Researcher: The target is a carrier domain-containing protein from Ellagibacter isourolithinifaciens, with this sequence: MDRLLAAKRGASLVCEEFESDRAAGKLDEPRVESLVRRFILAKFRLDEKEAEPAGDNLEKLAQASLAKMLKIAPDLVKSEDKAANCDGADSATVKQALMIMALQKEFHVQLDCFRAGLCHSVGELAALVWQATR

The starting minibinder is: SALRAYAKQLKSQILIIVASRVKRLKKEFGLSDEEVKALILKSLTKSFNAAKEYIRSTFPSSYSEDDIEDAVEVFDLNEDEADEKFEEVKKAD

Folding the sequences together gives this model.
Amino acid sequence: MDRLLAAKRGASLVCEEFESDRAAGKLDEPRVESLVRRFILAKFRLDEKEAEPAGDNLEKLAQASLAKMLKIAPDLVKSEDKAANCDGADSATVKQALMIMALQKEFHVQLDCFRAGLCHSVGELAALVWQATR
Amino acid sequence: SALRAYAKQLKSQILIIVASRVKRLKKEFGLSDEEVKALILKSLTKSFNAAKEYIRSTFPSSYSEDDIEDAVEVFDLNEDEADEKFEEVKKAD
Repeated sequence: MDRLLAAKRGASLVCEEFESDRAAGKLDEPRVESLVRRFILAKFRLDEKEAEPAGDNLEKLAQASLAKMLKIAPDLVKSEDKAANCDGADSATVKQALMIMALQKEFHVQLDCFRAGLCHSVGELAALVWQATR
Repeated sequence: SALRAYAKQLKSQILIIVASRVKRLKKEFGLSDEEVKALILKSLTKSFNAAKEYIRSTFPSSYSEDDIEDAVEVFDLNEDEADEKFEEVKKAD
């Protein structure tokens, strides 16, 4: 309960900052990218140290989150083997989909579902959010 | 129901992500049509099962059992949908 509540509070704080900056006319693309990254890490229950090996890659971030929750070493979810990639990535696919849906809801933006699903990186997804705020 | 509509949105997002990933793997590894079809079927089967568990574990405090099972049925794998995604991925370059 407390960890779930803490994760929801972290994501909610990011959304409050987004709305405040939007209302004040302070948003720019780098700021939106920073806020989107913080939102994603909160939803995935990752701190920056845990996220570092995945960098900006959305699929790898989702895989890291899944591995953390399943207490499995992250290298068991690697994408170098077709079979291993499918097995690990399928559960990570649901996490990525849930994150995209939560982002639209919490940031009050409407994203093209097709374009959002094609994004490989936090930067690409953040660009869609920035475009949706214009 | 509101939960069924939510499930349909989640399904749509999953379908797009799976297709995008399989397209990348097809290019990277030179997958045959048979390998692409198998990969789509495996990916959808596992992702839909995970989505069913997510719905069943997350919403019992908010929705009736009937509403939950109605939403879970959204993720019953449909051969026509799998075939449609296969054709979509096959047309990529």

Modeller: All structures and binding outcomes here are computed predictions, not experimental measurements.

Researcher: The first design has E35→I, in the binder's second helix. E35 makes no lasting contact with the target. What happens?

Modeller: It ranks far lower than the start, which remains our baseline, the best design so far. I35 doesn't engage the target either, so contacts can't explain the drop. Replacing a charge with a greasy side chain may disturb the binder itself.

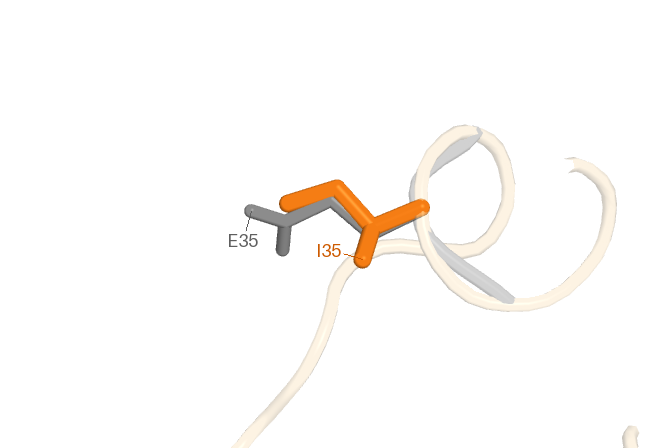
E35→I, with the old binder overlaid on the new pose; close-ups show old side chains gray, new ones orange and target residues blue, though none is near enough here. In every panel, a dashed line is a polar contact in that particular model; the description keeps to bonds found in a majority of the models.

Researcher: What about I17→K, in the binder's first helix? The isoleucine rests against the target's T93, Q96, A97 and G117.

Modeller: That design is predicted to bind much worse. K17 hydrogen-bonds to the target's Q96 and the backbone of G117 and C119, but loses A97, while binder Q13 loses target I100. The new bonds probably can't repay the cost of burying a charge where a compact, branched side chain fits.

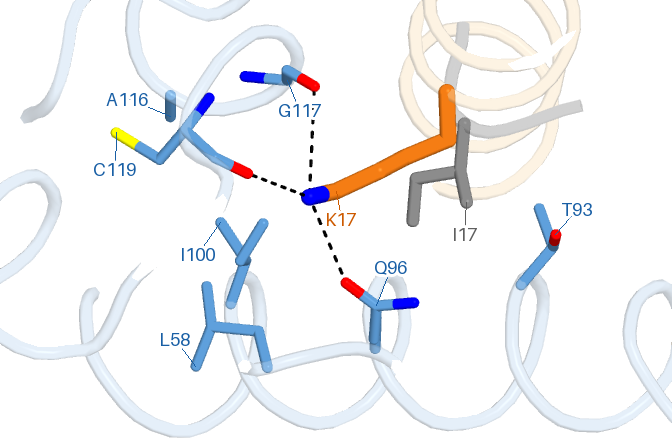
I17→K among target residues including T93, Q96, G117 and C119.

Researcher: Next is R24→Y, further along that helix. The arginine forms a salt bridge with target E59, and both touches and hydrogen-bonds to H120.

Modeller: The ranking falls sharply. Y24 keeps no hold on the target, and the binder's Q9 and R21 lose contacts too. A neutral ring can't replace the charge pairing, which likely helps position the helix.

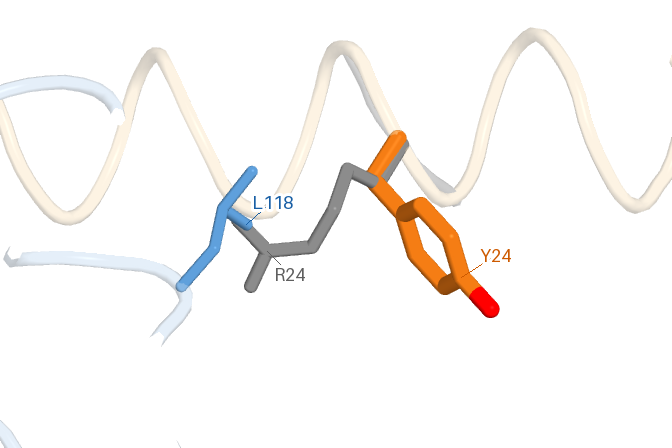
R24→Y near target L118, with the old binder overlaid on the new pose.

Researcher: And Q13→M? In the first helix, this glutamine touches the target's A97, I100 and C113, and hydrogen-bonds to the C113 backbone.

Modeller: It ranks about level, so the baseline stays. Methionine touches the same residues without the hydrogen bond, and binder R21 slips off target A89. The bond looks dispensable when a nonpolar side chain takes over.

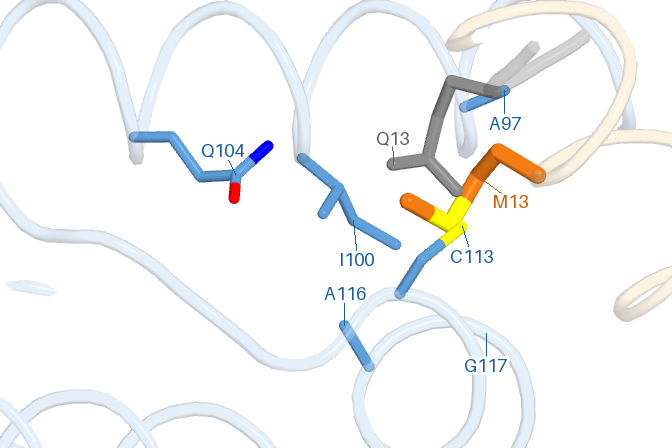
Q13→M with target residues including A97, I100 and C113.

Researcher: How does I17→S fare, at the isoleucine lying against target T93, Q96, A97 and G117?

Modeller: Far lower, and the prediction settles on no reliable binding arrangement, so I can't describe new contacts. Serine is small, polar and unbranched, and may leave this spot underfilled.

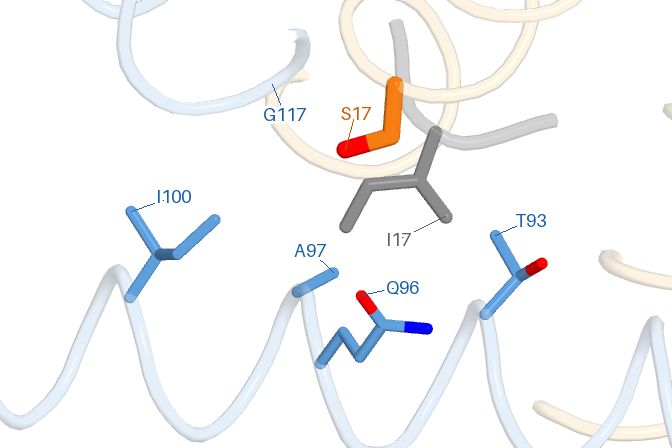
I17→S with target T93, Q96, A97, I100 and G117.

Researcher: Then comes V36→A, in the second helix, where the valine has no persistent contact with the target.

Modeller: This design is predicted to bind better and becomes the baseline. A36 stays off the target too, and binder K46 loses its salt bridge to target D87, so the contacts don't account for the gain. Alanine favors helices more than valine does, which might help the fold.

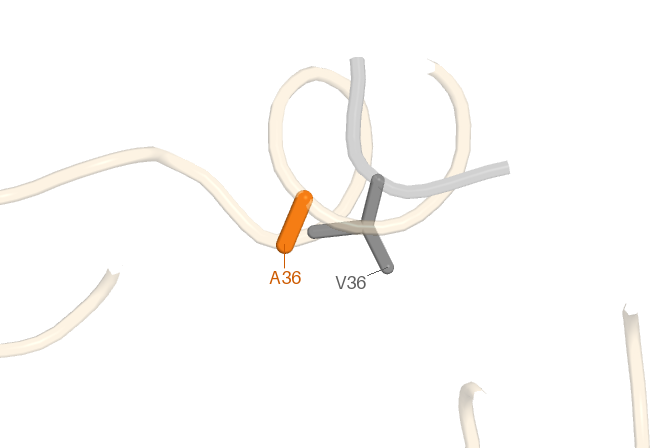
V36→A, with no target residue near enough to draw.

Researcher: With A36 in place, what does I16→K do? That first-helix isoleucine lies against the target's C113, F114 and G117.

Modeller: It ranks much lower. Lysine still reaches C113 and F114 but not G117, and binder Q13 loses its hold on target I100 and C113. A charge seems poorly suited to this nonpolar patch and may unsettle the neighboring helical turn.

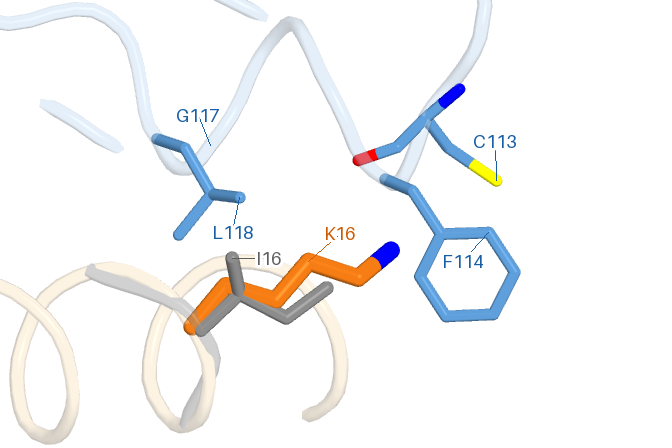
I16→K beside target C113, F114, G117 and L118.

Researcher: And I16→V, at that same contact with target C113, F114 and G117?

Modeller: Predicted binding is essentially unchanged, and we keep I16. Valine holds F114 and G117 but gives up C113, and a salt bridge from binder R21 to target E59 disappears. Staying nonpolar appears to matter more here than exact size.

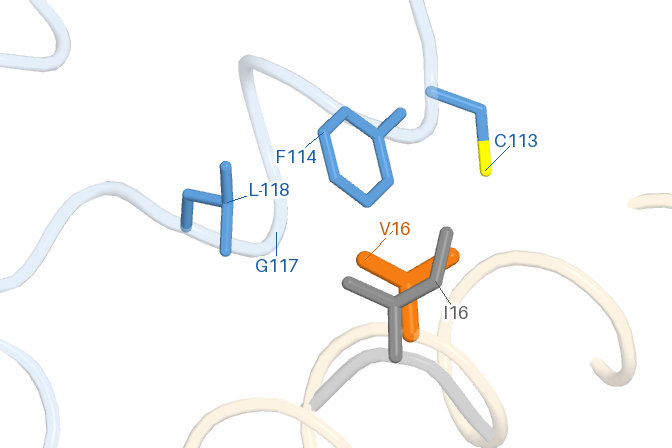
I16→V beside target C113, F114, G117 and L118.

Researcher: Now Q13→E, replacing the glutamine that touches target A97, I100 and C113 and bonds to the C113 backbone.

Modeller: It is predicted to bind worse. Glutamate retains A97 and C113 but loses I100 and the hydrogen bond. It can't donate that bond as glutamine does, and unlike methionine it probably pays for putting a charge in nonpolar surroundings.

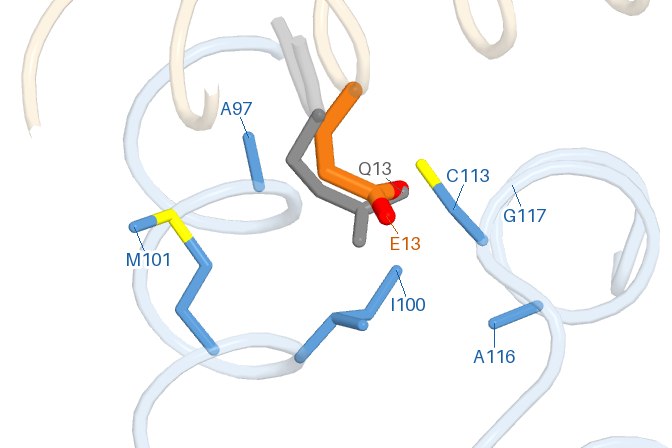
Q13→E with target residues including A97, I100 and C113.

Researcher: What about A50→I, in the second helix? The alanine only grazes the target's S91 and V94.

Modeller: That ranks higher, so I50 joins A36 in the baseline. Isoleucine settles against the target's D90, S91 and V94, likely filling space that alanine leaves open. The gain comes despite losing binder R21's salt bridge to target E59 and binder S47's bond to the target's D90 backbone.

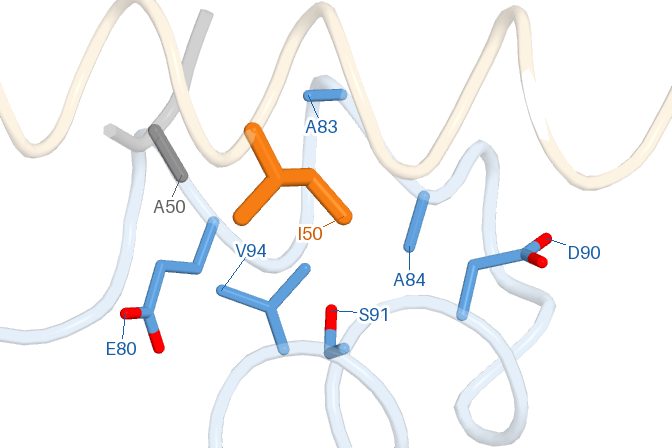
A50→I with target residues including D90, S91 and V94.

Researcher: The next mutation is Q9→N, early in the first helix, where glutamine leans on target M101.

Modeller: The ranking hardly moves, and Q9 stays. Asparagine also touches M101, so the shorter side chain seems sufficient.

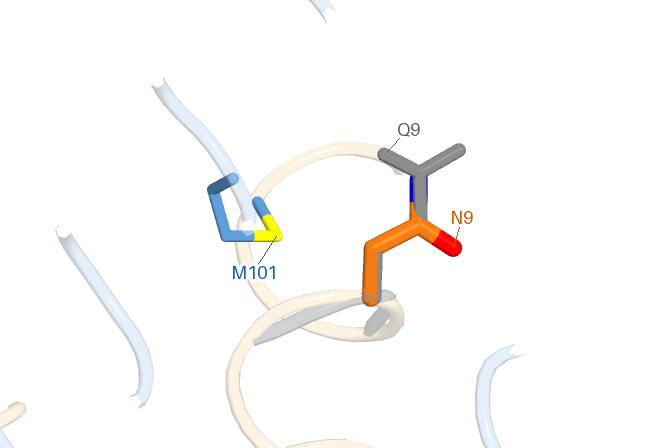
Q9→N next to target M101.

Researcher: And S20→Y? This first-helix serine just brushes the target's G117, L118 and H120.

Modeller: It comes out about even and isn't kept. Tyrosine rests on L118, and binder S43 gains a hydrogen bond to target D90. There is apparently room for a ring but little reward for it.

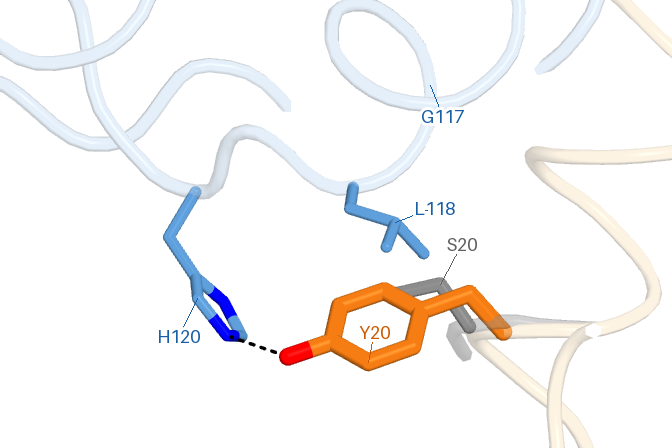
S20→Y near target G117, L118 and H120.

Researcher: What of Q13→L? Again the glutamine starts against target A97, I100 and C113, with its bond to the C113 backbone.

Modeller: The design is predicted to bind better, and L13 is carried forward. Leucine gives up the bond, keeps those neighbors and adds target M101 and A116. Elsewhere, binder S12 meets target C113 and binder S43 bonds to target D90, while binder L10 leaves M101 and binder R21 loses its bond to target A89. Leucine's branched shape probably fills this nonpolar pocket better than glutamine or the slender methionine.

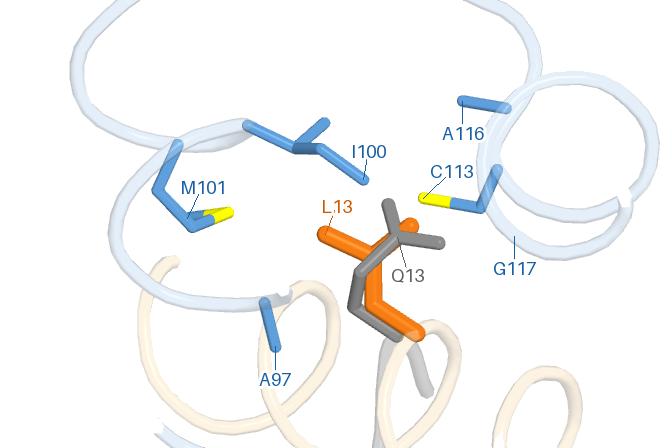
Q13→L with target residues including A97, I100, M101, C113 and A116.

Researcher: From that baseline, how about Q9→E, at the glutamine touching target M101?

Modeller: There is no clear change in rank, so Q9 remains. Glutamate keeps M101, reaches target C113 and hydrogen-bonds to target Q104. This position may be exposed enough that such bonds merely replace bonds to water.

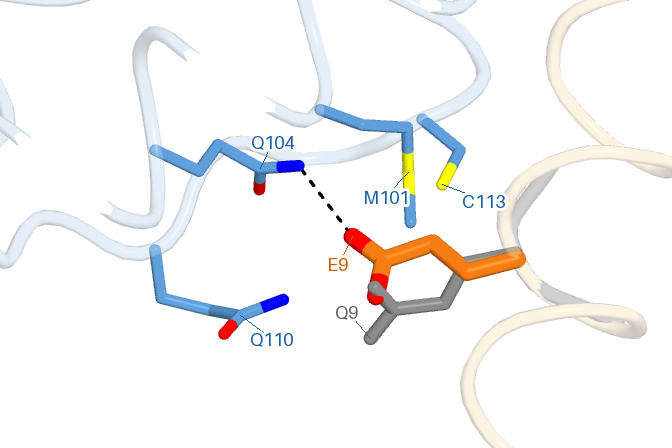
Q9→E with target M101, Q104, Q110 and C113.

Researcher: Next, L13→W. The leucine is surrounded by the target's A97, I100, M101, C113 and A116.

Modeller: Predicted binding is far worse. Tryptophan keeps them all and adds target G117, but binder I17 loses G117 and binder S12 loses C113. Although binder L10, S20 and R21 gain contacts, the bulky ring probably forces the helix into a poorer fit.

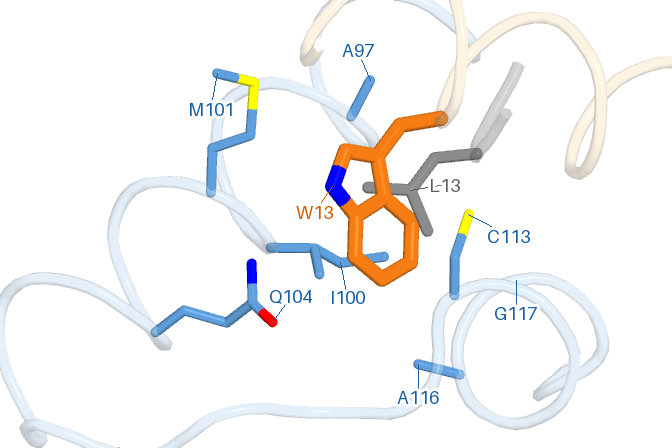
L13→W with target residues including A97, I100, M101, C113, A116 and G117.

Researcher: What does S20→N do, where serine now only skims target L118 and H120?

Modeller: It ranks alongside the baseline, which stands. Asparagine touches L118 and hydrogen-bonds to its backbone and to H120, while binder T58 bonds to target K78. As with tyrosine, extra contact at this probably exposed position brings no evident benefit.

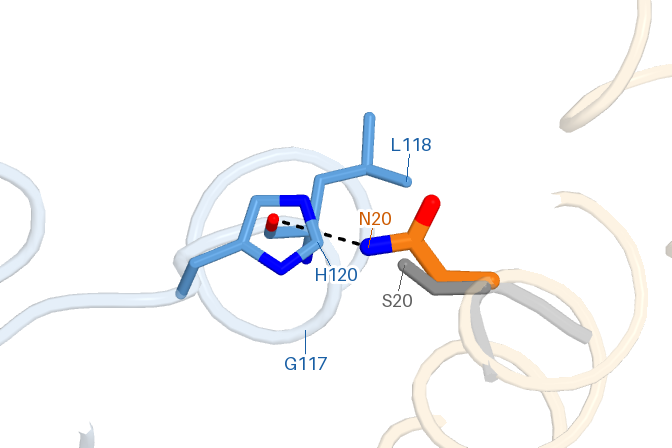
S20→N near target G117, L118 and H120.

Researcher: And I17→T, at the isoleucine nestled against target T93, Q96, A97 and G117?

Modeller: It is predicted to bind about as well, and I17 stays. Threonine loses Q96 and A97 but keeps T93 and hydrogen-bonds to the G117 backbone. Unlike serine or lysine, it branches close to the backbone as isoleucine does, which may be what this spot needs. Those other mutations are made on an earlier baseline, though, so the comparison is imperfect.

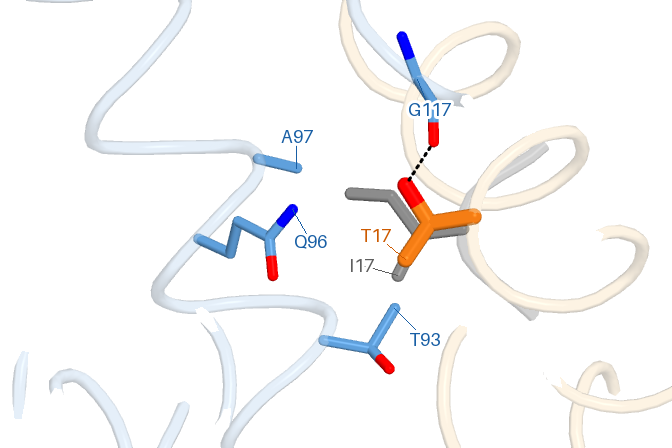
I17→T with target T93, Q96, A97 and G117.

Researcher: Then D67→E, in the third helix, where aspartate has no sustained contact with the target.

Modeller: The rank is much the same, and the mutation isn't adopted. Glutamate keeps the charge and likewise stays clear of the target.

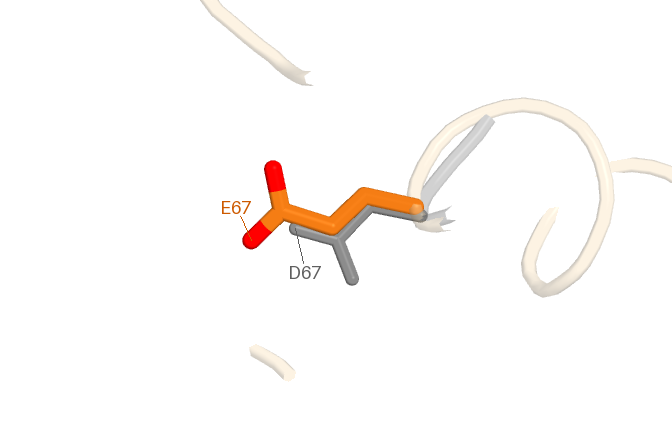
D67→E, with no target residue within drawing range.

Researcher: What about E88→N, in the fourth helix? The glutamate lies against target F114.

Modeller: No real difference is predicted, so E88 stays. Asparagine also meets F114, suggesting that this contact doesn't depend on the charge.

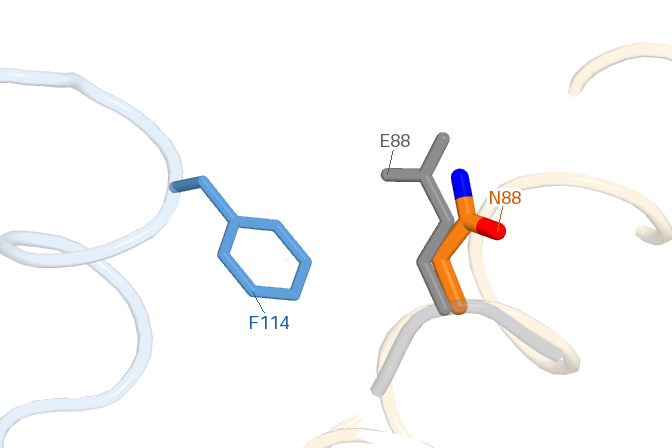
E88→N beside target F114.

Researcher: Which design is best overall?

Modeller: The one combining V36→A, A50→I and Q13→L. It ranks far higher than the start, and its interface is predicted with confidence. Its sequence is: SALRAYAKQLKSLILIIVASRVKRLKKEFGLSDEEAKALILKSLTKSFNIAKEYIRSTFPSSYSEDDIEDAVEVFDLNEDEADEKFEEVKKAD

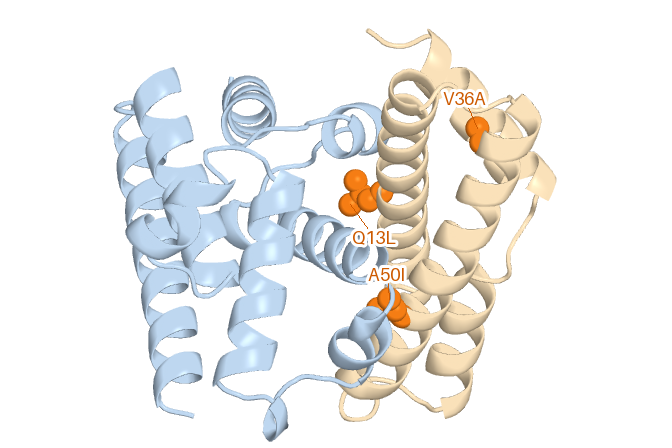
The final complex, with the target pale blue, the binder pale orange and side chains that differ from the start as orange spheres.

Researcher: So what does this target want from a binder?

Modeller: The predictions favor a first helix that lays medium-sized, uncharged side chains against the target's surface around A97, I100, C113, F114 and G117. That means leucine at binder position 13, isoleucine or valine at 16, and isoleucine or threonine at 17. In the second helix, they favor isoleucine at 50 against target V94, and alanine at 36, away from the interface.

Around that core, they favor keeping binder R24 paired with target E59. The final model also has binder R21 and K46 paired with target D90 and D87, though neither is mutated to check its role. Binder positions 9, 20, 67 and 88 tolerate the substitutions tried, without gain.

The changes to avoid are glutamate or tryptophan at 13, lysine at 16 or 17, serine at 17, tyrosine at 24 and isoleucine at 35. Throughout, the predictions seem to reward a close nonpolar fit more than added hydrogen bonds.